The target was a VOC domain-containing protein, and the site was a patch of helices, loops and a short strand, approached by a 121-residue nanobody.

Target sequence: MQQPILRVARPTNDIDRVADFYTAGLGFAVLARFEDHDGFDGIIVGRTGCQWHLEFTHQHGVSVEDAPTKEHLLVLYLPDRDEWSAAVAGLHAFGATPVTSENPWWDHHGITFEDPDGYRIVLQNAAWG

Starting nanobody: QVQLVESGGALVQPGGSLRLSCAASGFTSGDYLMRWYRQAPGKEREWVAGISPVGDFASYEDSVKGRFTISRDDARNTVYLQMNSLKPEDTAVYYCAKIKVYSERSSTFYWGQGTQVTVSS

Structure prediction before any mutation:
Amino acid sequence: MQQPILRVARPTNDIDRVADFYTAGLGFAVLARFEDHDGFDGIIVGRTGCQWHLEFTHQHGVSVEDAPTKEHLLVLYLPDRDEWSAAVAGLHAFGATPVTSENPWWDHHGITFEDPDGYRIVLQNAAWG
Amino acid sequence: QVQLVESGGALVQPGGSLRLSCAASGFTSGDYLMRWYRQAPGKEREWVAGISPVGDFASYEDSVKGRFTISRDDARNTVYLQMNSLKPEDTAVYYCAKIKVYSERSSTFYWGQGTQVTVSS
């Protein structure tokens, strides 16, 4: 049975700004990019070989709001302490600073950052399960 | 029974500094999250700073970044908030919170009584 591929797609007002957080900050690769596809620009970022990726789009002439709550999360489980520490350091070097998670669970073994659109990512130093 | 006692609140001029302390009793294990909150008159209590139980990292609300520093002294079971470059907007009752996390959906907050910080302009 083949595992499904997950895309998390979000509109943004500034594709390059939000994409830089994930690429320059977290070390994700640009997997695809398109411009003026039926009035949309877009970028797809992720890690090569993973069955998930993020898509950020901008519809020309449309403005969107930032994250509606502080609990719209992406959670990356990084059980290897060295990999987790490198991810945290990458965001820190990018200029991101951590925020306290609304759910204290995510602060216990993890650290939460906010991207430029107000959406949050948790780097969890634990295995899933 | 866990008790938290904040101290160090005072009246200070803009640009001044204060160090708040939060002493805990009735518990000596380091398996708690520690956070500072504040509540200005007529406003809801808001998060100010937090420090991890196992890591050496801290987090701050945007308006206090670069001015406030949270730290902990596990030997004294005490958490501190160093507040520099204080502004009138920092006027509030400051609360320490100790948080026990049991599971993803279960945690308990223990609150202190608060300490008043007033920055006169």

All structures and changes in binding were predicted computationally, and none was confirmed by measurement. Numbering runs sequentially along each chain, without an antibody scheme.

In the starting model, the binder's CDR3 gathered around target Pro104 and Trp105, while CDR1 reached Asp107 and His108. CDR2 lay against target Trp84, Pro98 and Ile111, and framework residues Trp47 and Lys65 met the target loop from Thr97 to Thr100.

The first variant, I99Y/V101L/S103F, changed CDR3 where Ile99 touched target Pro104, Val101 touched Pro104, Trp105 and His108, and Ser103 grazed Trp105. Its affinity was estimated to be lower than that of the parent sequence. No reliable pose emerged, perhaps because three larger side chains crowded this patch.

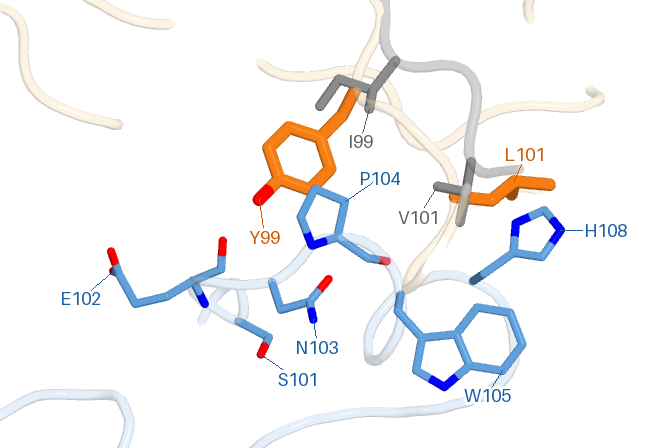
V101L and I99Y are overlaid on the parent pose near target Pro104, Trp105 and His108, with old side chains gray, new ones orange and target residues blue. Throughout, dashed lines are the polar contacts of just the one model drawn; the discussion ignores those that don't recur across predictions.

L33V/V54I/F57Y/E104P altered Leu33, which lay on target Pro104 and Asp107, and Phe57, on Trp84 and Ile111. Val54 had no steady partner, while Glu104 rested on target Trp105 and hydrogen-bonded through its backbone to Asn103. In silico, the combination lowered affinity. The binder could not be placed confidently; proline may have disturbed that backbone bond.

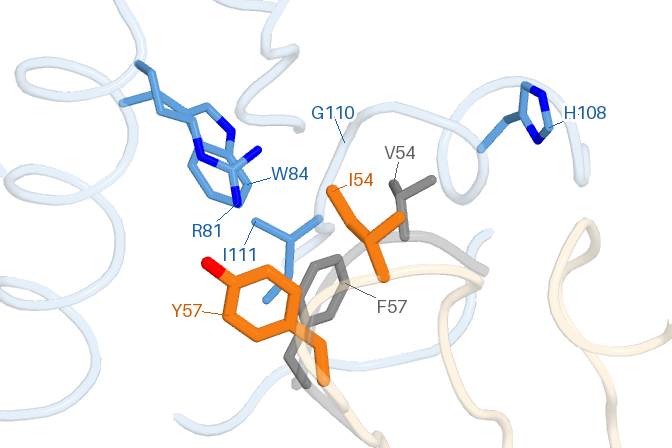
F57Y and V54I are overlaid on the parent pose near target Arg81, Trp84 and Ile111.

R35T/G50N/V101Q/E104Y replaced Arg35, which formed a salt bridge with target Asp107 and a hydrogen bond to the Ser101 backbone. It also changed Gly50, beside target Thr100, and two CDR3 contacts with Trp105. The prediction classed it as affinity-reducing. The pose was uncertain, but losing the salt bridge was a plausible cause.

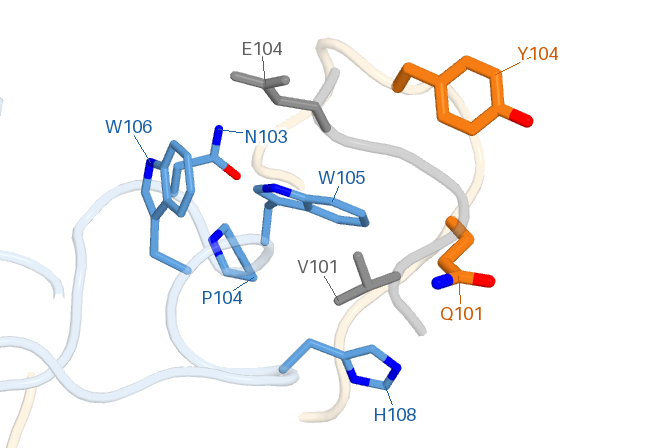
E104Y and V101Q are overlaid on the parent pose near target Asn103, Pro104 and Trp105.

L33R/R35W/G50T changed both CDR1 residues touching target Asp107, along with the glycine skimming Thr100. My read of the prediction was a probable loss in affinity. With no dependable pose, I could only suspect that the new arginine failed to stand in for the old one amid the added bulk.

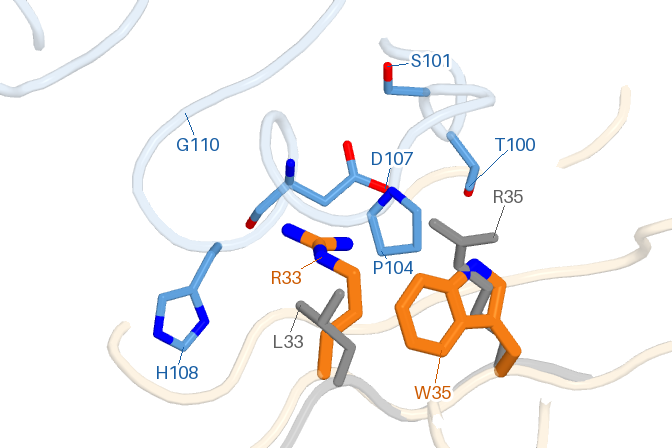
L33R and R35W are overlaid on the parent pose near target Thr100, Pro104 and Asp107.

D31E/S103N lengthened Asp31, hydrogen-bonded to target His108, and Ser103, at the edge of Trp105. Estimated affinity fell below that of the parent sequence. No convincing complex was obtained, so contacts could not explain the cost of such mild substitutions.

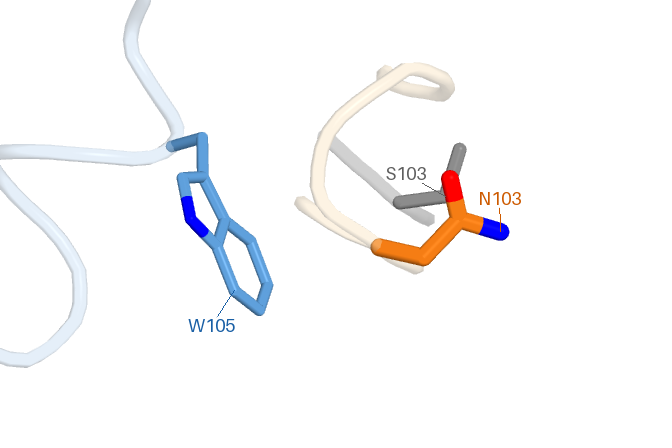
S103N is shown beside target Trp105.

F57A/S59D/I99V/R105Y trimmed Phe57, on target Trp84 and Ile111, and Ile99, on Pro104. It also replaced Ser59, against target Pro98 and Val99, and Arg105, which brushed Asn103. In silico, affinity dropped. The orientation was unresolved; reduced hydrophobic packing and a charge beside nonpolar residues may both have contributed.

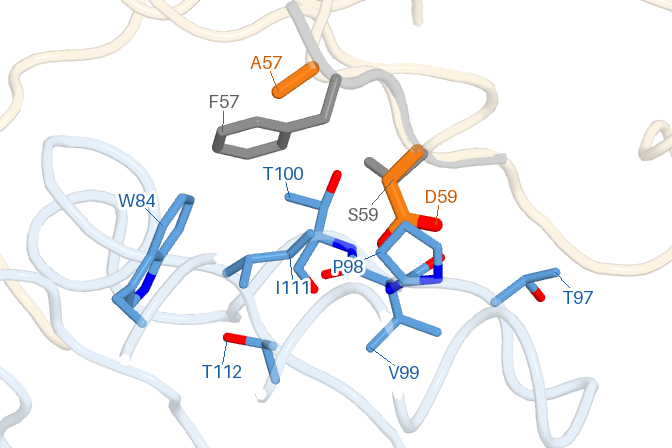
F57A and S59D are overlaid on the parent pose near target Trp84, Pro98, Val99 and Ile111.

G50H/S103V/E104W/F109V changed Gly50 near target Thr100, two neighbours of target Trp105, and Phe109, which leaned on Pro104. The computed classification was affinity-reducing. No trustworthy pose was found, and no single substitution could be blamed.

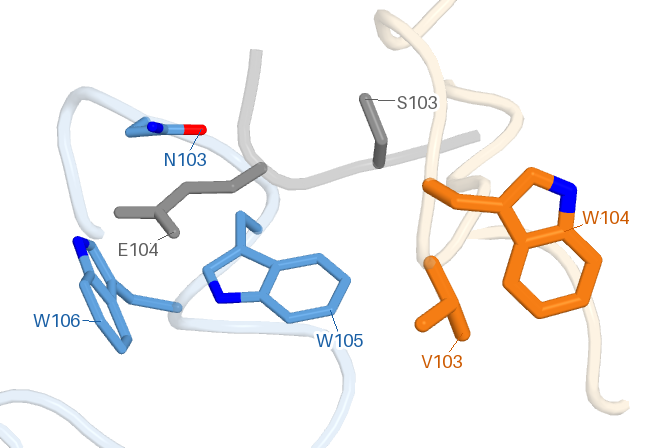
E104W and S103V are overlaid on the parent pose near target Asn103, Trp105 and Trp106.

L33I/V54I reshaped the leucine on target Pro104 and Asp107 and extended the unengaged valine. I read the prediction as a probable gain, and this became the parent sequence. Ile33 kept the same partners, while Ile54 reached target Trp84, His109 and Asn125. That added packing was the likelier explanation, although V54I had earlier appeared in a losing combination and was never tested alone.

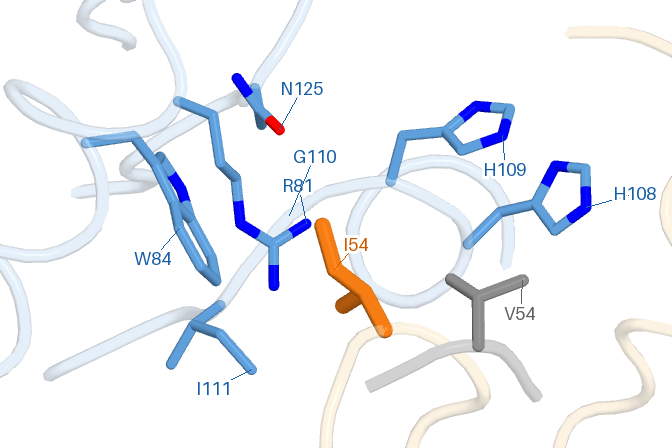
V54I is shown among target Trp84, His109 and Asn125.

I33V/F57T shortened Ile33, on target Pro104 and Asp107, and replaced Phe57, now against Trp84, Val88, His92 and Ile111. Affinity was estimated to be close to that of the parent sequence, which was retained. Val33 touched only target Asp107, and Thr57 settled on Pro98 and Ile111, suggesting that the aromatic ring was dispensable.

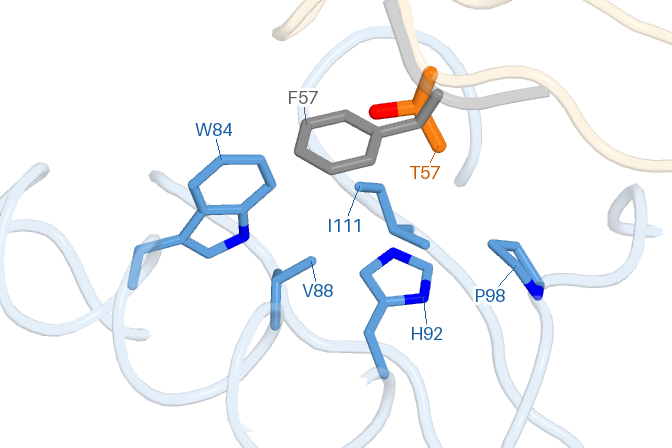
F57T is shown with target Trp84, His92, Pro98 and Ile111.

G55D/F57T/S107Y replaced the same phenylalanine, along with Gly55, which grazed target Arg81, and Ser107, which grazed Pro104. In silico, affinity rose, and all three were carried forward. Thr57 hydrogen-bonded to target His92, Tyr107 packed against Pro104, and Asp55 made only glancing contacts around Arg81. The backbones of binder Asp31 and Ile54 gained hydrogen bonds to target His108 and Arg81, respectively, while Lys65 lost its bond to Thr97. Aromatic rings pack well against proline, so the tyrosine plausibly helped, though its share was not isolated.

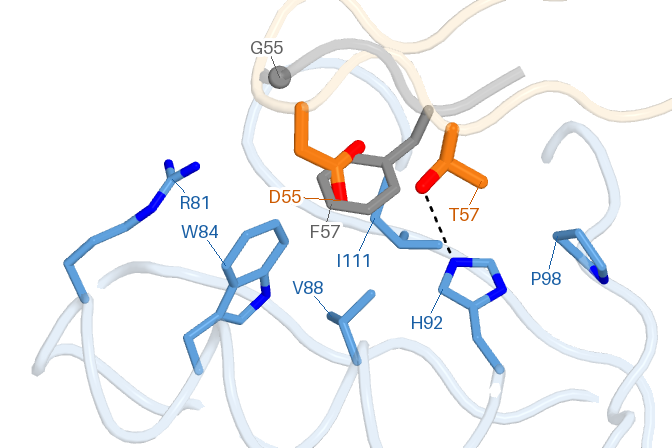
F57T and G55D are shown with target Arg81, Trp84, His92 and Ile111.

T57V/V101L removed the hydroxyl bonded to target His92 and enlarged the valine on target Pro104, Trp105 and His108. The prediction classed the pair as affinity-reducing. Leu101 kept its partners, but Val57 lost target His92. A new salt bridge from binder Asp55 to target Arg81 apparently did not compensate. The missing hydroxyl was a reasonable suspect, though other contacts shifted too, including the loss of binder Ile33's packing on Pro104.

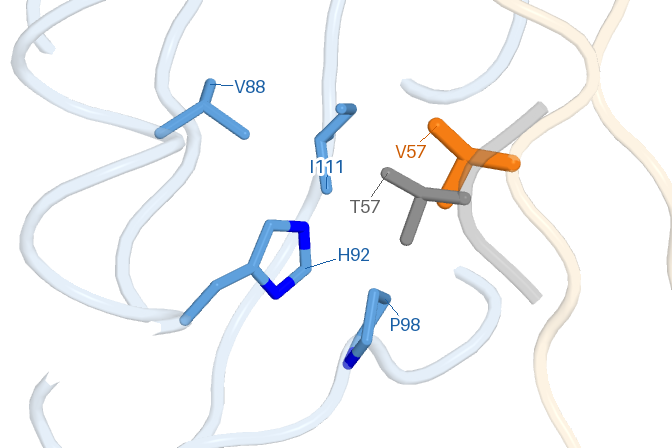
T57V is shown with target His92, Pro98 and Ile111.

D55G/T57F/E104P restored two starting residues near target Arg81 and His92 and put proline where the binder backbone bonded to Asn103. My read of the prediction was a large loss. No credible pose remained. Since Gly55 and Phe57 had been tolerated earlier, I suspected the proline, which restricts the backbone and lacks an amide hydrogen, on top of any cost from the reversions.

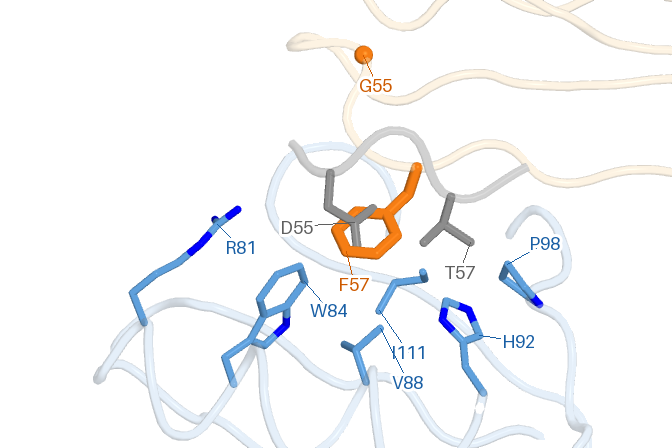
T57F and D55G are shown with target Arg81, Trp84, His92 and Ile111.

G30S/Y32D/S52V/F109Y changed two CDR1 residues without steady contacts, plus Ser52, which barely reached target Ile111, and Phe109, on Pro104. Affinity was estimated to exceed that of the parent sequence, and the variant replaced it. Val52 packed against target Asp107 and Ile111, Ile54 gained packing on Arg81, Ile111 and Asn125 but lost its backbone bond, and Tyr109 stayed on Pro104. Binder Ser30 and Asp32 remained unengaged, so a snugger CDR2 seemed the simplest explanation.

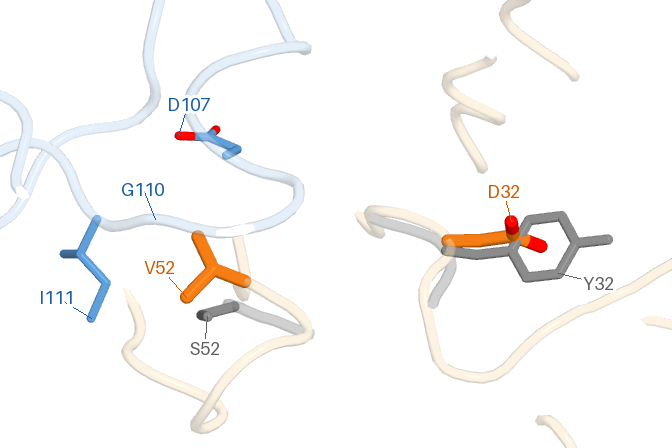
S52V and Y32D are shown with target Asp107, Gly110 and Ile111.

D31N/I54Y altered Asp31, by now only brushing target His108, and Ile54, nestled among Arg81, Trp84, His109, Ile111 and Asn125. In silico, affinity fell sharply. Asn31 still brushed target His108, but Tyr54 retained only His109, and binder Val52 and Pro53 lost Asp107 and His108, respectively. The ring was probably too large and displaced its loop.

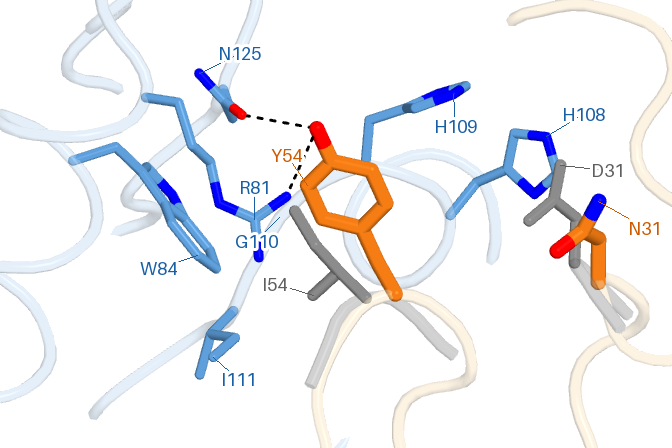
I54Y and D31N are shown with target Arg81, Trp84, His108 and His109.

S59L/V101D/S103Y replaced Ser59, which now hydrogen-bonded to the target Thr100 backbone, Val101, on Pro104, Trp105 and His108, and Ser103, near Trp105. The prediction classed it as strongly affinity-reducing. It gave no reliable pose; losing the hydroxyl and pressing a carboxylate against a largely nonpolar patch were both plausible costs.

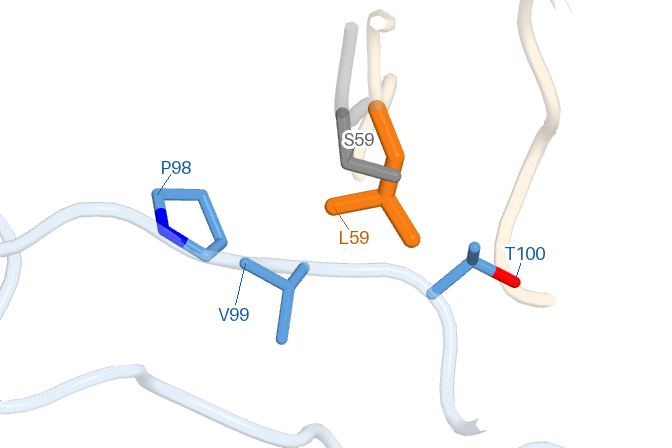
S59L is shown beside target Pro98, Val99 and Thr100.

I33Y/R35Y/I54S/V101I changed both CDR1 partners of target Asp107, the isoleucine against target Trp84, and the valine on target Trp105. I read the prediction as a probable large loss. The binder had no settled position, consistent with giving up both the salt bridge and much of CDR2's packing.

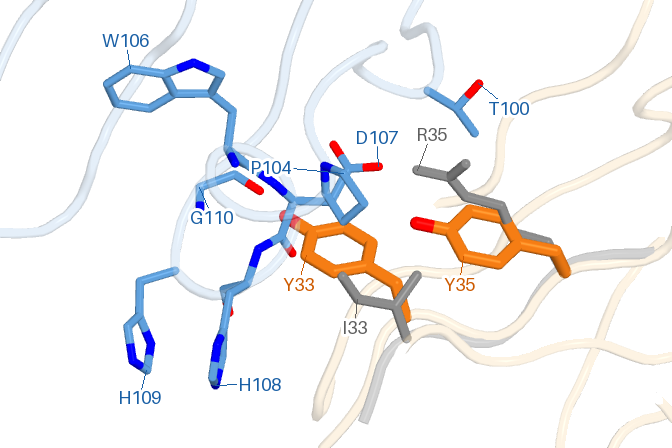
I33Y and R35Y are overlaid on the parent pose near target Thr100, Pro104 and Asp107.

R35Y/E104S/Y107S replaced the arginine paired with target Asp107 and shortened the side chains lying on target Trp105 and Pro104. Estimated affinity was far below that of the parent sequence, and no firm pose emerged. Every variant lacking binder Arg35 had fared worse, which suggested that it mattered, although it was never changed alone.

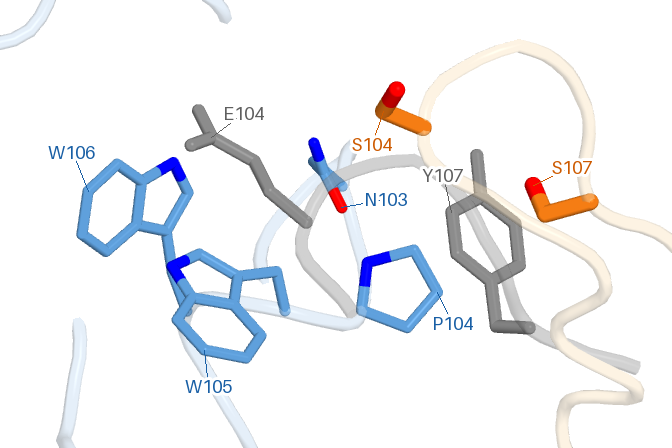
E104S and Y107S are overlaid on the parent pose near target Asn103, Pro104 and Trp105.

The best design overall carried G30S/Y32D/L33I/S52V/V54I/G55D/F57T/S107Y/F109Y. It was predicted to bind far better than the starting nanobody, with moderate confidence in the modelled interface.

Final sequence: QVQLVESGGALVQPGGSLRLSCAASGFTSSDDIMRWYRQAPGKEREWVAGIVPIDDTASYEDSVKGRFTISRDDARNTVYLQMNSLKPEDTAVYYCAKIKVYSERSYTYYWGQGTQVTVSS

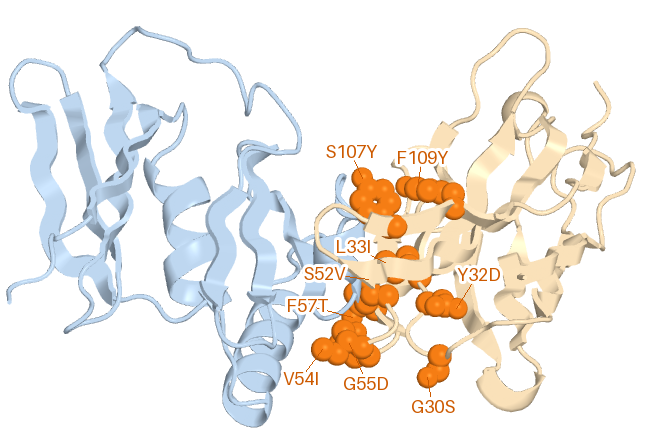
The final complex is shown with the target pale blue, the binder pale orange and the side chains that differ from the start as orange spheres.

For this target, the predictions favored compact, branched side chains in CDR2: Val52 against target Asp107 and Ile111, Ile54 among Arg81, Trp84 and His109, and Thr57 on Pro98 and Ile111, near His92. They favored surrounding target Pro104 with the binder's aliphatic Ile33, Ile99 and Val101 and aromatic Tyr107 and Tyr109. The polar contacts they retained were binder Arg35 to target Asp107, Ser59 to the Thr100 backbone, and the Glu104 backbone to Asn103. They disfavored variants that removed the binder's Arg35, put large side chains at 33 or 54, enlarged Gly50, placed a negative charge at 59 or 101, or introduced proline at 104, though each of these warnings came from substitutions made in combination.